# Design review: a minibinder against OHCU decarboxylase

The target was 2-oxo-4-hydroxy-4-carboxy-5-ureidoimidazoline (OHCU) decarboxylase from Comamonas odontotermitis.

Target sequence: MTTTSTHPTPSLDELNTMAHGDFVAALGEVFEYAPWVAESAARQRPFAGIDALHAAMLAAVHASPREQAVRFLCGHPELSASAVRSGTLTSDSQQEQQSAGLGDLEKEQGERLATLNQTYRTRHGFPFIACVRHYTRMGLFAELASRTERDTEQEFAEALRQIGFISRLRLAQRVRMGSLQAA

Starting binder: GLSIEEKKKIFREIEKEMFKVFEEIMKIKESGKDRELYLKLLSGIVAGARFVAPKEKKELGDEREHLYE

This is the structural model for those sequences.
């Protein structure tokens, strides 16, 4: 079936009882190109709340071998004005970077961002990862420059911490709460 | 009080100046002359940049709220 279900945003109760394959289809994109995270969480159902669900997903990432975790990090797109303007990002990444105003950077700023990303990637062996909702545009540049200077083991832990923030926001978009969340 | 449009204009002007400061800090890094000063100035920019974040607590959890103060 090529259409969405009758309710494309399931409740937690629905997530706790649906078939394994449906669960993975619903949440498999929360972690970028890593449906194995949702597969692990599905086997730990039921969850008492969205935070417990998210914690189980994160536990799967933290329990994975270092090589798998690094490959997972390497699948994430960098912050890029040109990628936002060209639309080459996943839907979640496009929305996040566009909401941060990264497509509106001046040419020199976009070029600086690309150079900073390259330096970070060269030093640490994985892309710079940040929950853009936590920073101003200038803050993202400063974070990128600062985190380039950190020890790589410290940065690996920080990258996973940022994944936690990003995935929590993405998860909240995919789980229907019993009432309006914003107010 | 300032209107939303006035706040946005002020924020954009401040951001423009902050990018100028950031470029000066990058010149210090590129010179290679004082890495300790570079790291100190960069740390100051990072700390300052977090105080303008939005106040949507339900998406971030309580332990992350200080990033938006």
């Amino acid at each position: 079936m090529t259409t969405t279900s009758t309710h494309p945003t399931p409740s937690l109760d629905e997530l706790n009882t649906m078939a394994h394959g449906d669960f993975v289809a619903a949440l498999g994109e929360v972690f970028e190109y890593a449906p194995w995270v949702a597969e692990s969480a599905a086997r730990q159902r039921p969850f008492a709340g969205i935070d417990a669900l998210h914690a189980a997903m994160l536990a799967a990432v933290h329990a994975s071998p270092r090589e798998q975790a690094v490959r997972f990090l390497c699948g994430h797109p960098e912050l890029s004005a040109s990628a936002v303007r060209s639309g080459t990002l996943t839907s979640d990444s496009q929305q996040e970077q566009q909401s941060a105003g990264l497509g509106d950077l001046e040419k020199e700023q976009g070029e600086r961002l690309a150079t900073l990303n390259q330096t970070y990637r060269t030093r640490h062996g994985f892309p710079f990862i940040a929950c853009v909702r936590h920073y101003t545009r200038m803050g993202l540049f400063a974070e990128l420059a600062s985190r380039t200077e950190r020890d790589t083991e410290q940065e690996f832990a920080e990258a996973l911490r940022q994944i936690g923030f990003i995935s929590r926001l993405r998860l909240a978009q995919r789980v229907r709460m019993g009432s309006l969340q914003a107010a | 009080g300032l209107s939303i449009e006035e706040k946005k204009k002020i924020f954009r002007e401040i951001e423009k100046e902050m990018f100028k400061v950031f470029e000066e800090i990058m010149k210090i890094k590129e010179s290679g002359k004082d890495r300790e000063l570079y790291l100190k100035l960069l740390s100051g920019i990072v700390a300052g940049a977090r105080f303008v974040a939005p106040k949507e607590k339900k998406e971030l959890g309580d332990e992350r709220e200080h990033l938006y103060e």

All structures and binding effects described here were computed, not measured.

## 1. F22→L

The predictions placed F22→L about level with the starting design, which was kept. In binder helix 1, F22 lay against target R112, L116, M138, F141 and A145, whereas leucine reached only M138 and F141. The binder repositioned and its A49 met target M138, which may have offset the lost contacts.

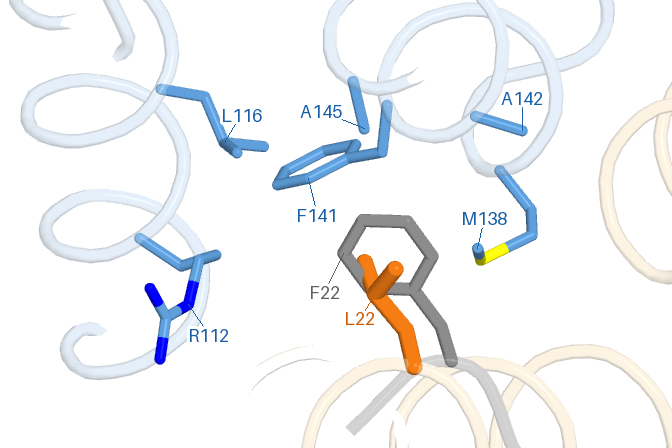
F22→L near target R112, L116, M138, F141 and A145, with the old side chain gray, the new one orange and target residues blue. The close-ups each come from a single predicted structure, whose polar contacts are dashed; the text follows the consensus of the predictions, so the two can differ.

## 2. E59→Q

The E59→Q variant was predicted to bind better and became the running best. Neither side chain at this helix 2 position held a lasting contact with the target, but binder Y68 gained contacts with target A100, G101 and T136. Any benefit from removing the charge was probably indirect.

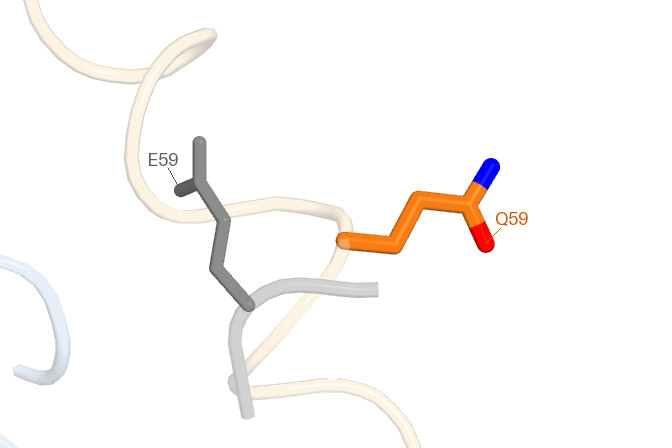
E59→Q, with the old binder overlaid on the new pose and no target residue near enough to draw.

## 3. E15→D

Versus the running best, E15→D gave the weaker predicted binder and was dropped. Both helix 1 side chains touched target R137 and formed a salt bridge with it. Binder F11 lost target T136, while other contacts formed at target A142 and E143. The shorter aspartate may have required a less favorable fit to keep the bridge.

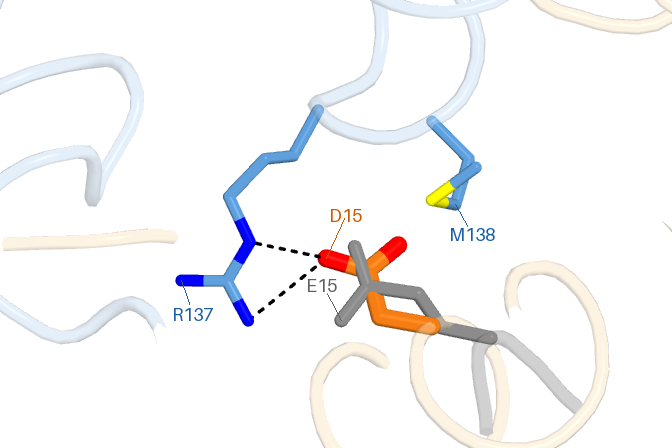
E15→D beside target R137 and M138.

## 4. F19→W

Relative to the running best, F19→W made a poorer binder in the model and was rejected. Tryptophan kept this helix 1 residue's contacts with target Q109, M138 and F141 and added R112. However, binder F11 lost target T136, and binder Y68 lost target A100 and G101, suggesting that the larger ring disturbed the fit elsewhere.

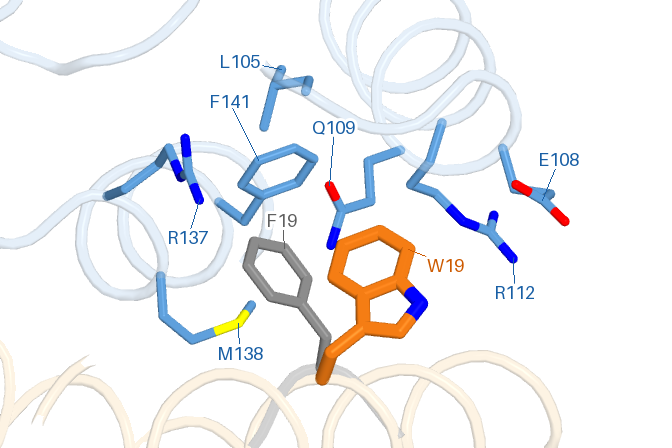
F19→W among target Q109, R112, M138 and F141.

## 5. K29→F

Modeling suggested that the binder lost affinity upon K29→F, so lysine stayed. From helix 1, K29 formed a salt bridge with target E149, which phenylalanine only grazed. The likely cost was trading a charge pair for a ring with little to rest on.

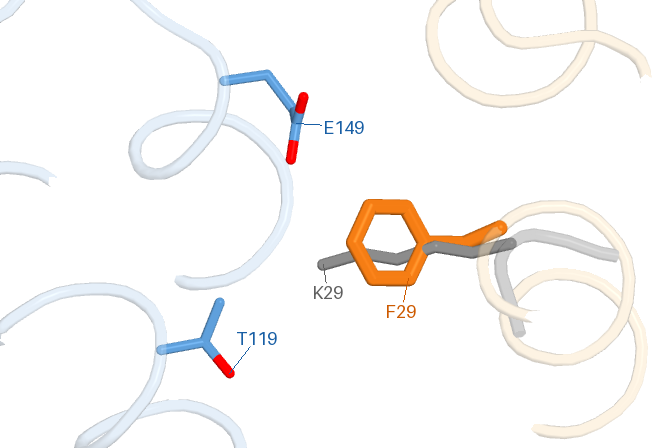
K29→F near target T119 and E149.

## 6. F11→Y

Incorporating F11→Y was predicted to leave affinity about the same, and it was not adopted. F11 in helix 1 touched target T136, while tyrosine found no consistent partner. Binder Y68 also lost target A100 and G101, so these contacts appeared dispensable.

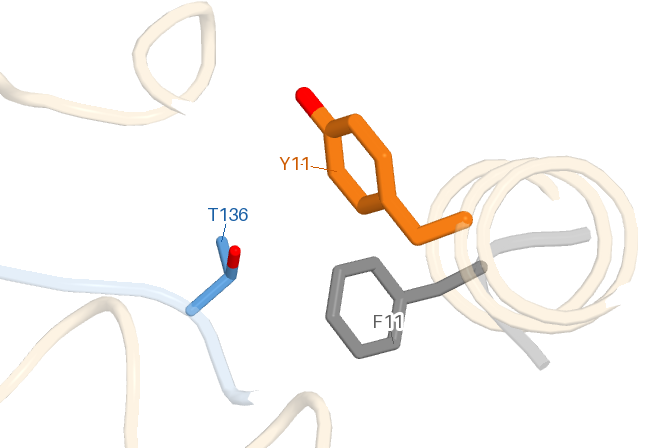
F11→Y near target T136.

## 7. G48→L

The calculations put G48→L above the running best, and it was carried forward with Q59. Neither residue engaged the target consistently. The binder settled differently, and its Y68 lost target A100, G101 and T136, so the contacts did not explain the gain. Leucine favors helices more than glycine does and may have steadied helix 2.

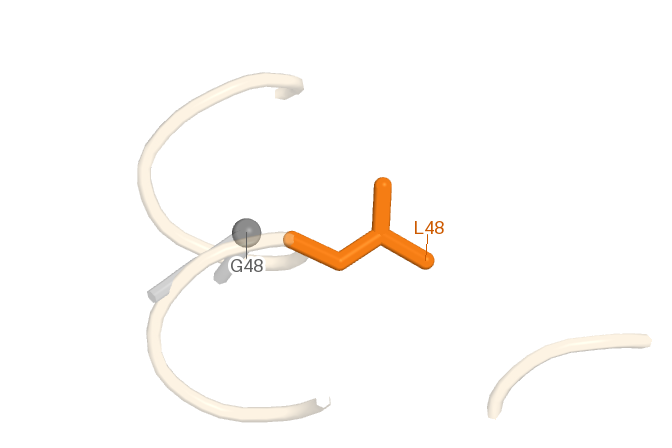
G48→L, with no target residue near enough to draw.

## 8. F22→Y

The F22→Y variant was predicted to bind far worse and was discarded. Tyrosine kept the contacts with target R112, L116, M138, F141 and A145 and added a hydrogen bond to the F141 backbone. That bond may not have repaid the cost of burying a hydroxyl in a largely nonpolar site, a reading consistent with the tolerance for leucine in step 1.

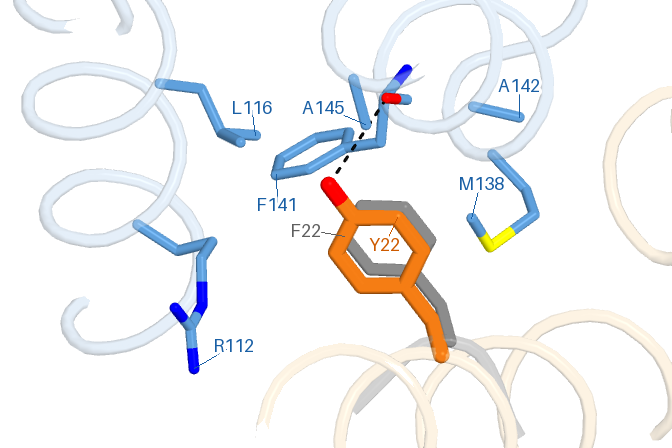
F22→Y among target R112, L116, M138, F141 and A145.

## 9. K57→E

Versus the running best, K57→E was computed to be about as good a binder, and lysine was retained. K57 in helix 2 touched target Y135 and T136 and hydrogen-bonded to the Y135 backbone. Glutamate kept none of this, suggesting that those interactions contributed little overall.

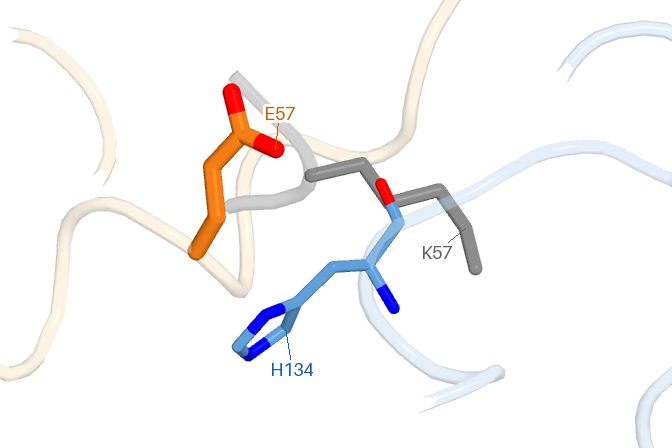
K57→E near target H134, with the old binder overlaid on the new pose.

## 10. Y38→V

Relative to the running best, Y38→V made a far poorer predicted binder and was rejected. Y38 in helix 2 rested against target E149, and valine lost that contact. The binder moved, and its F22 left target R112 while gaining A142. The large ring probably helped hold both helices in place on the target.

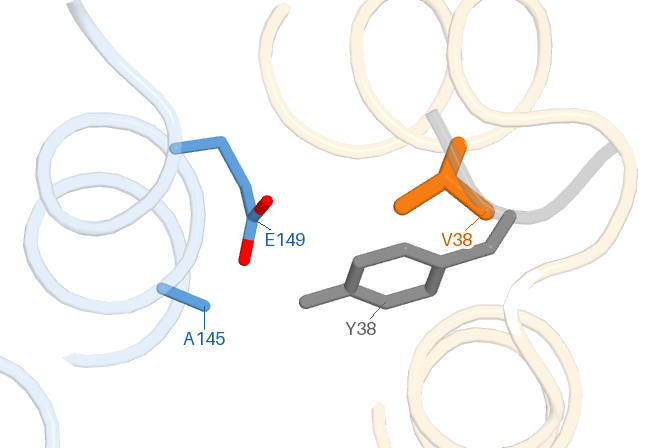
Y38→V near target A145 and E149.

## 11. E56→M

Modeling suggested that the binder gained affinity upon E56→M, which joined L48 and Q59 in the running best. E56 in helix 2 had formed a salt bridge with target R133 in the starting design but by now only brushed R133 and H134. Methionine lay against target T136. In the adjusted pose, binder V52 met target T136, binder A53 met target Y135, and binder R64 hydrogen-bonded to the target's R133 backbone. A flexible nonpolar side chain apparently suited this loop better than a poorly paired charge.

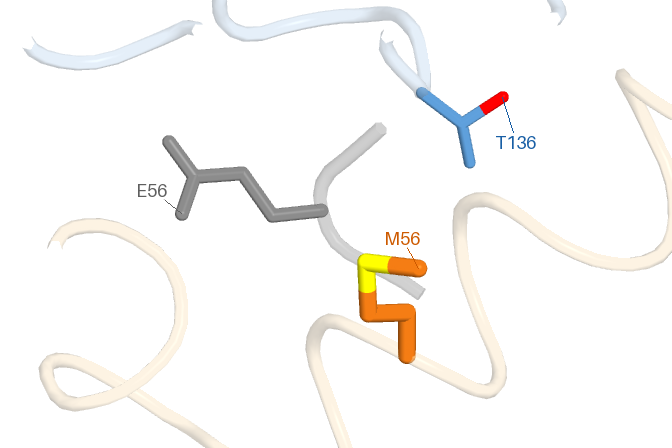
E56→M beside target T136, with the old binder overlaid on the new pose.

## 12. A53→Q

Incorporating A53→Q had little predicted effect on affinity, and alanine stayed. A53 in helix 2 touched target Y135. Glutamine extended this to H134 and T136 and hydrogen-bonded to the R133 backbone. The cost of ordering and desolvating a long polar side chain may have canceled those gains.

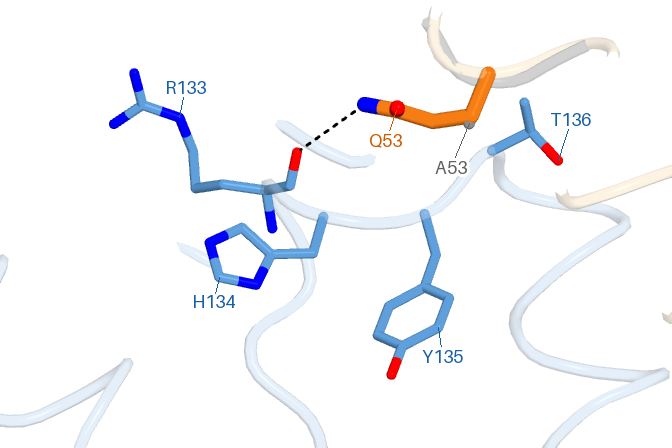
A53→Q beside target R133, H134, Y135 and T136.

## 13. L42→F

The predictions ranked L42→F below the running best, which stood. Both helix 2 side chains sat against target A145 and S146, but binder E65 lost target S99 and binder Y68 lost target G101. The ring may have been too bulky here, loosening contacts farther away.

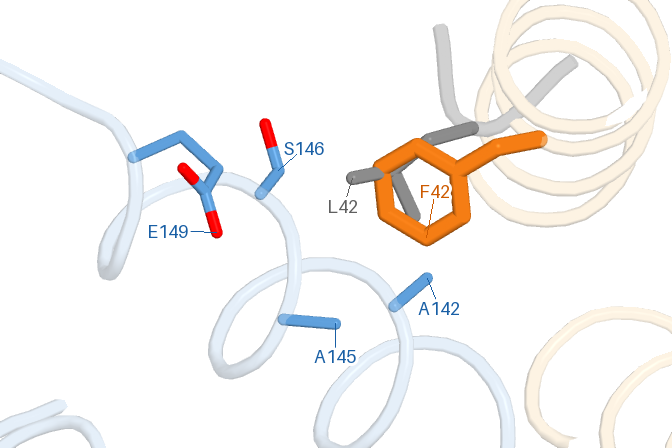
L42→F near target A142, A145, S146 and E149.

## 14. L42→I

The L42→I variant was expected to bind about as well, and leucine was kept. Isoleucine preserved the contacts with target A145 and S146. Together with step 13, this suggested that aliphatic size mattered more here than branching.

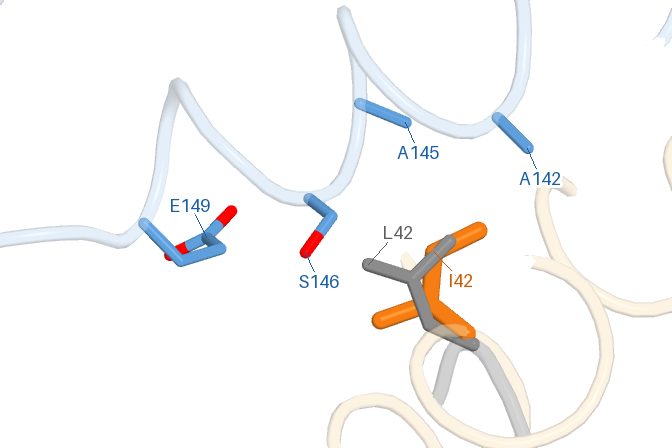
L42→I near target A142, A145, S146 and E149.

## 15. M56→Q

Versus the running best, M56→Q was the weaker binder in the model and was dropped. Glutamine gave up methionine's contact with target T136 and only skimmed Y135. Binder V52 and A53 also left that loop, and binder E15 shifted its packing from target R137 to M138. Since glutamate and glutamine both trailed methionine, its advantage probably came from nonpolar contact rather than charge removal alone.

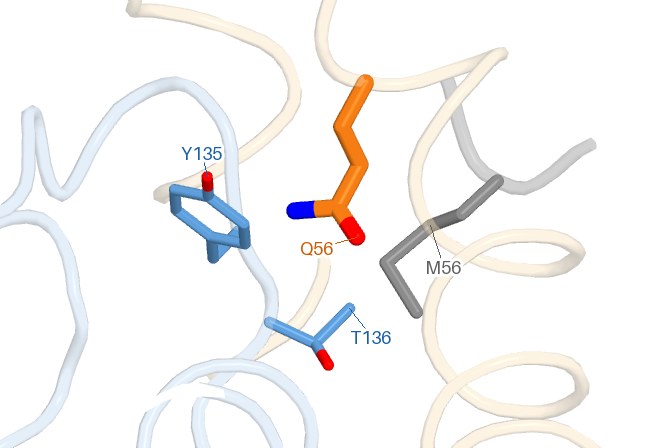
M56→Q near target Y135 and T136, with the old binder overlaid on the new pose.

## 16. A53→L

Relative to the running best, A53→L made a poorer predicted binder and was not kept. Leucine contacted target M138 instead of Y135, and binder V52 and M56 both lost target T136, although binder F11 gained it. Because glutamine had been tolerated, size alone was an unlikely cause. Leucine's branched, nonpolar shape may have favored a different seating against the loop.

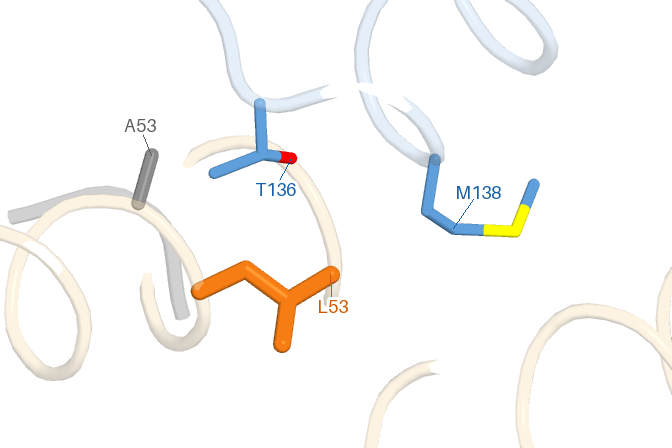
A53→L near target T136 and M138, with the old binder overlaid on the new pose.

## 17. V52→I

Modeling suggested that the binder roughly retained its affinity upon V52→I, and valine stayed. Both helix 2 side chains touched target T136, so the extra carbon seemed to add little.

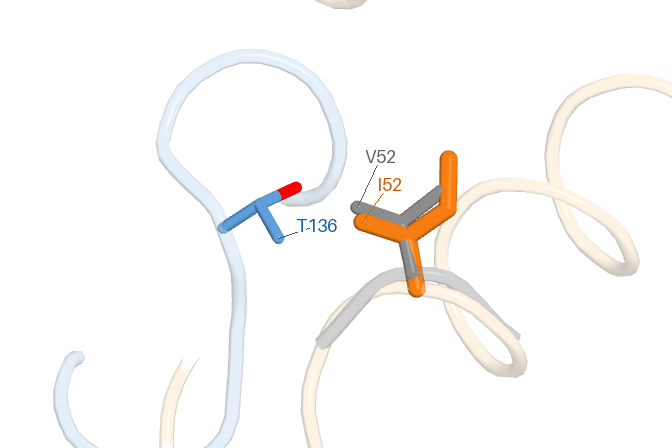
V52→I beside target T136.

## The resulting design

The overall best came from step 11 and carried G48→L + E56→M + E59→Q. It was predicted to bind far better than the starting design, with a confidently modeled interface.

Final binder: GLSIEEKKKIFREIEKEMFKVFEEIMKIKESGKDRELYLKLLSGIVALARFVAPKMKKQLGDEREHLYE

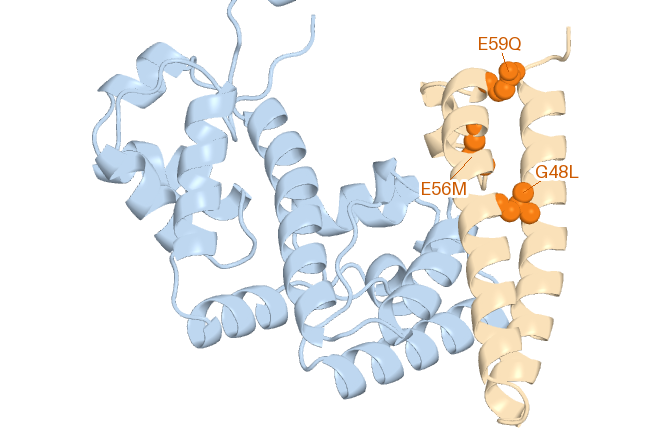
The final complex, with the target pale blue, the binder pale orange and side chains that differ from the start as orange spheres.

## What this target wants from a binder

The predictions favored a nonpolar center, with binder M18, F19 and F22 around target M138, and the two rings also covering F141. Leucine was tolerated at binder position 22, but tyrosine there and tryptophan at 19 were disfavored. Along helix 2, the models favored keeping the large Y38 against target E149 and leucine or isoleucine, rather than phenylalanine, at 42 against target A145 and S146.

Around that center, they favored glutamate over aspartate at binder position 15 for target R137, and lysine over phenylalanine at 29 for target E149. Binder E23 and E30 paired with target R112, R35 with target E149, and R50 with target E143, though none of these binder residues was varied.

At the target's Y135 and T136 loop, the predictions favored methionine over glutamate or glutamine at binder position 56, valine or isoleucine at 52, and alanine or glutamine over leucine at 53. Away from direct contact, they favored L48 and Q59. Extra contacts or hydrogen bonds alone were a poor guide to predicted affinity, and bulk that unsettled neighboring contacts tended to be disfavored.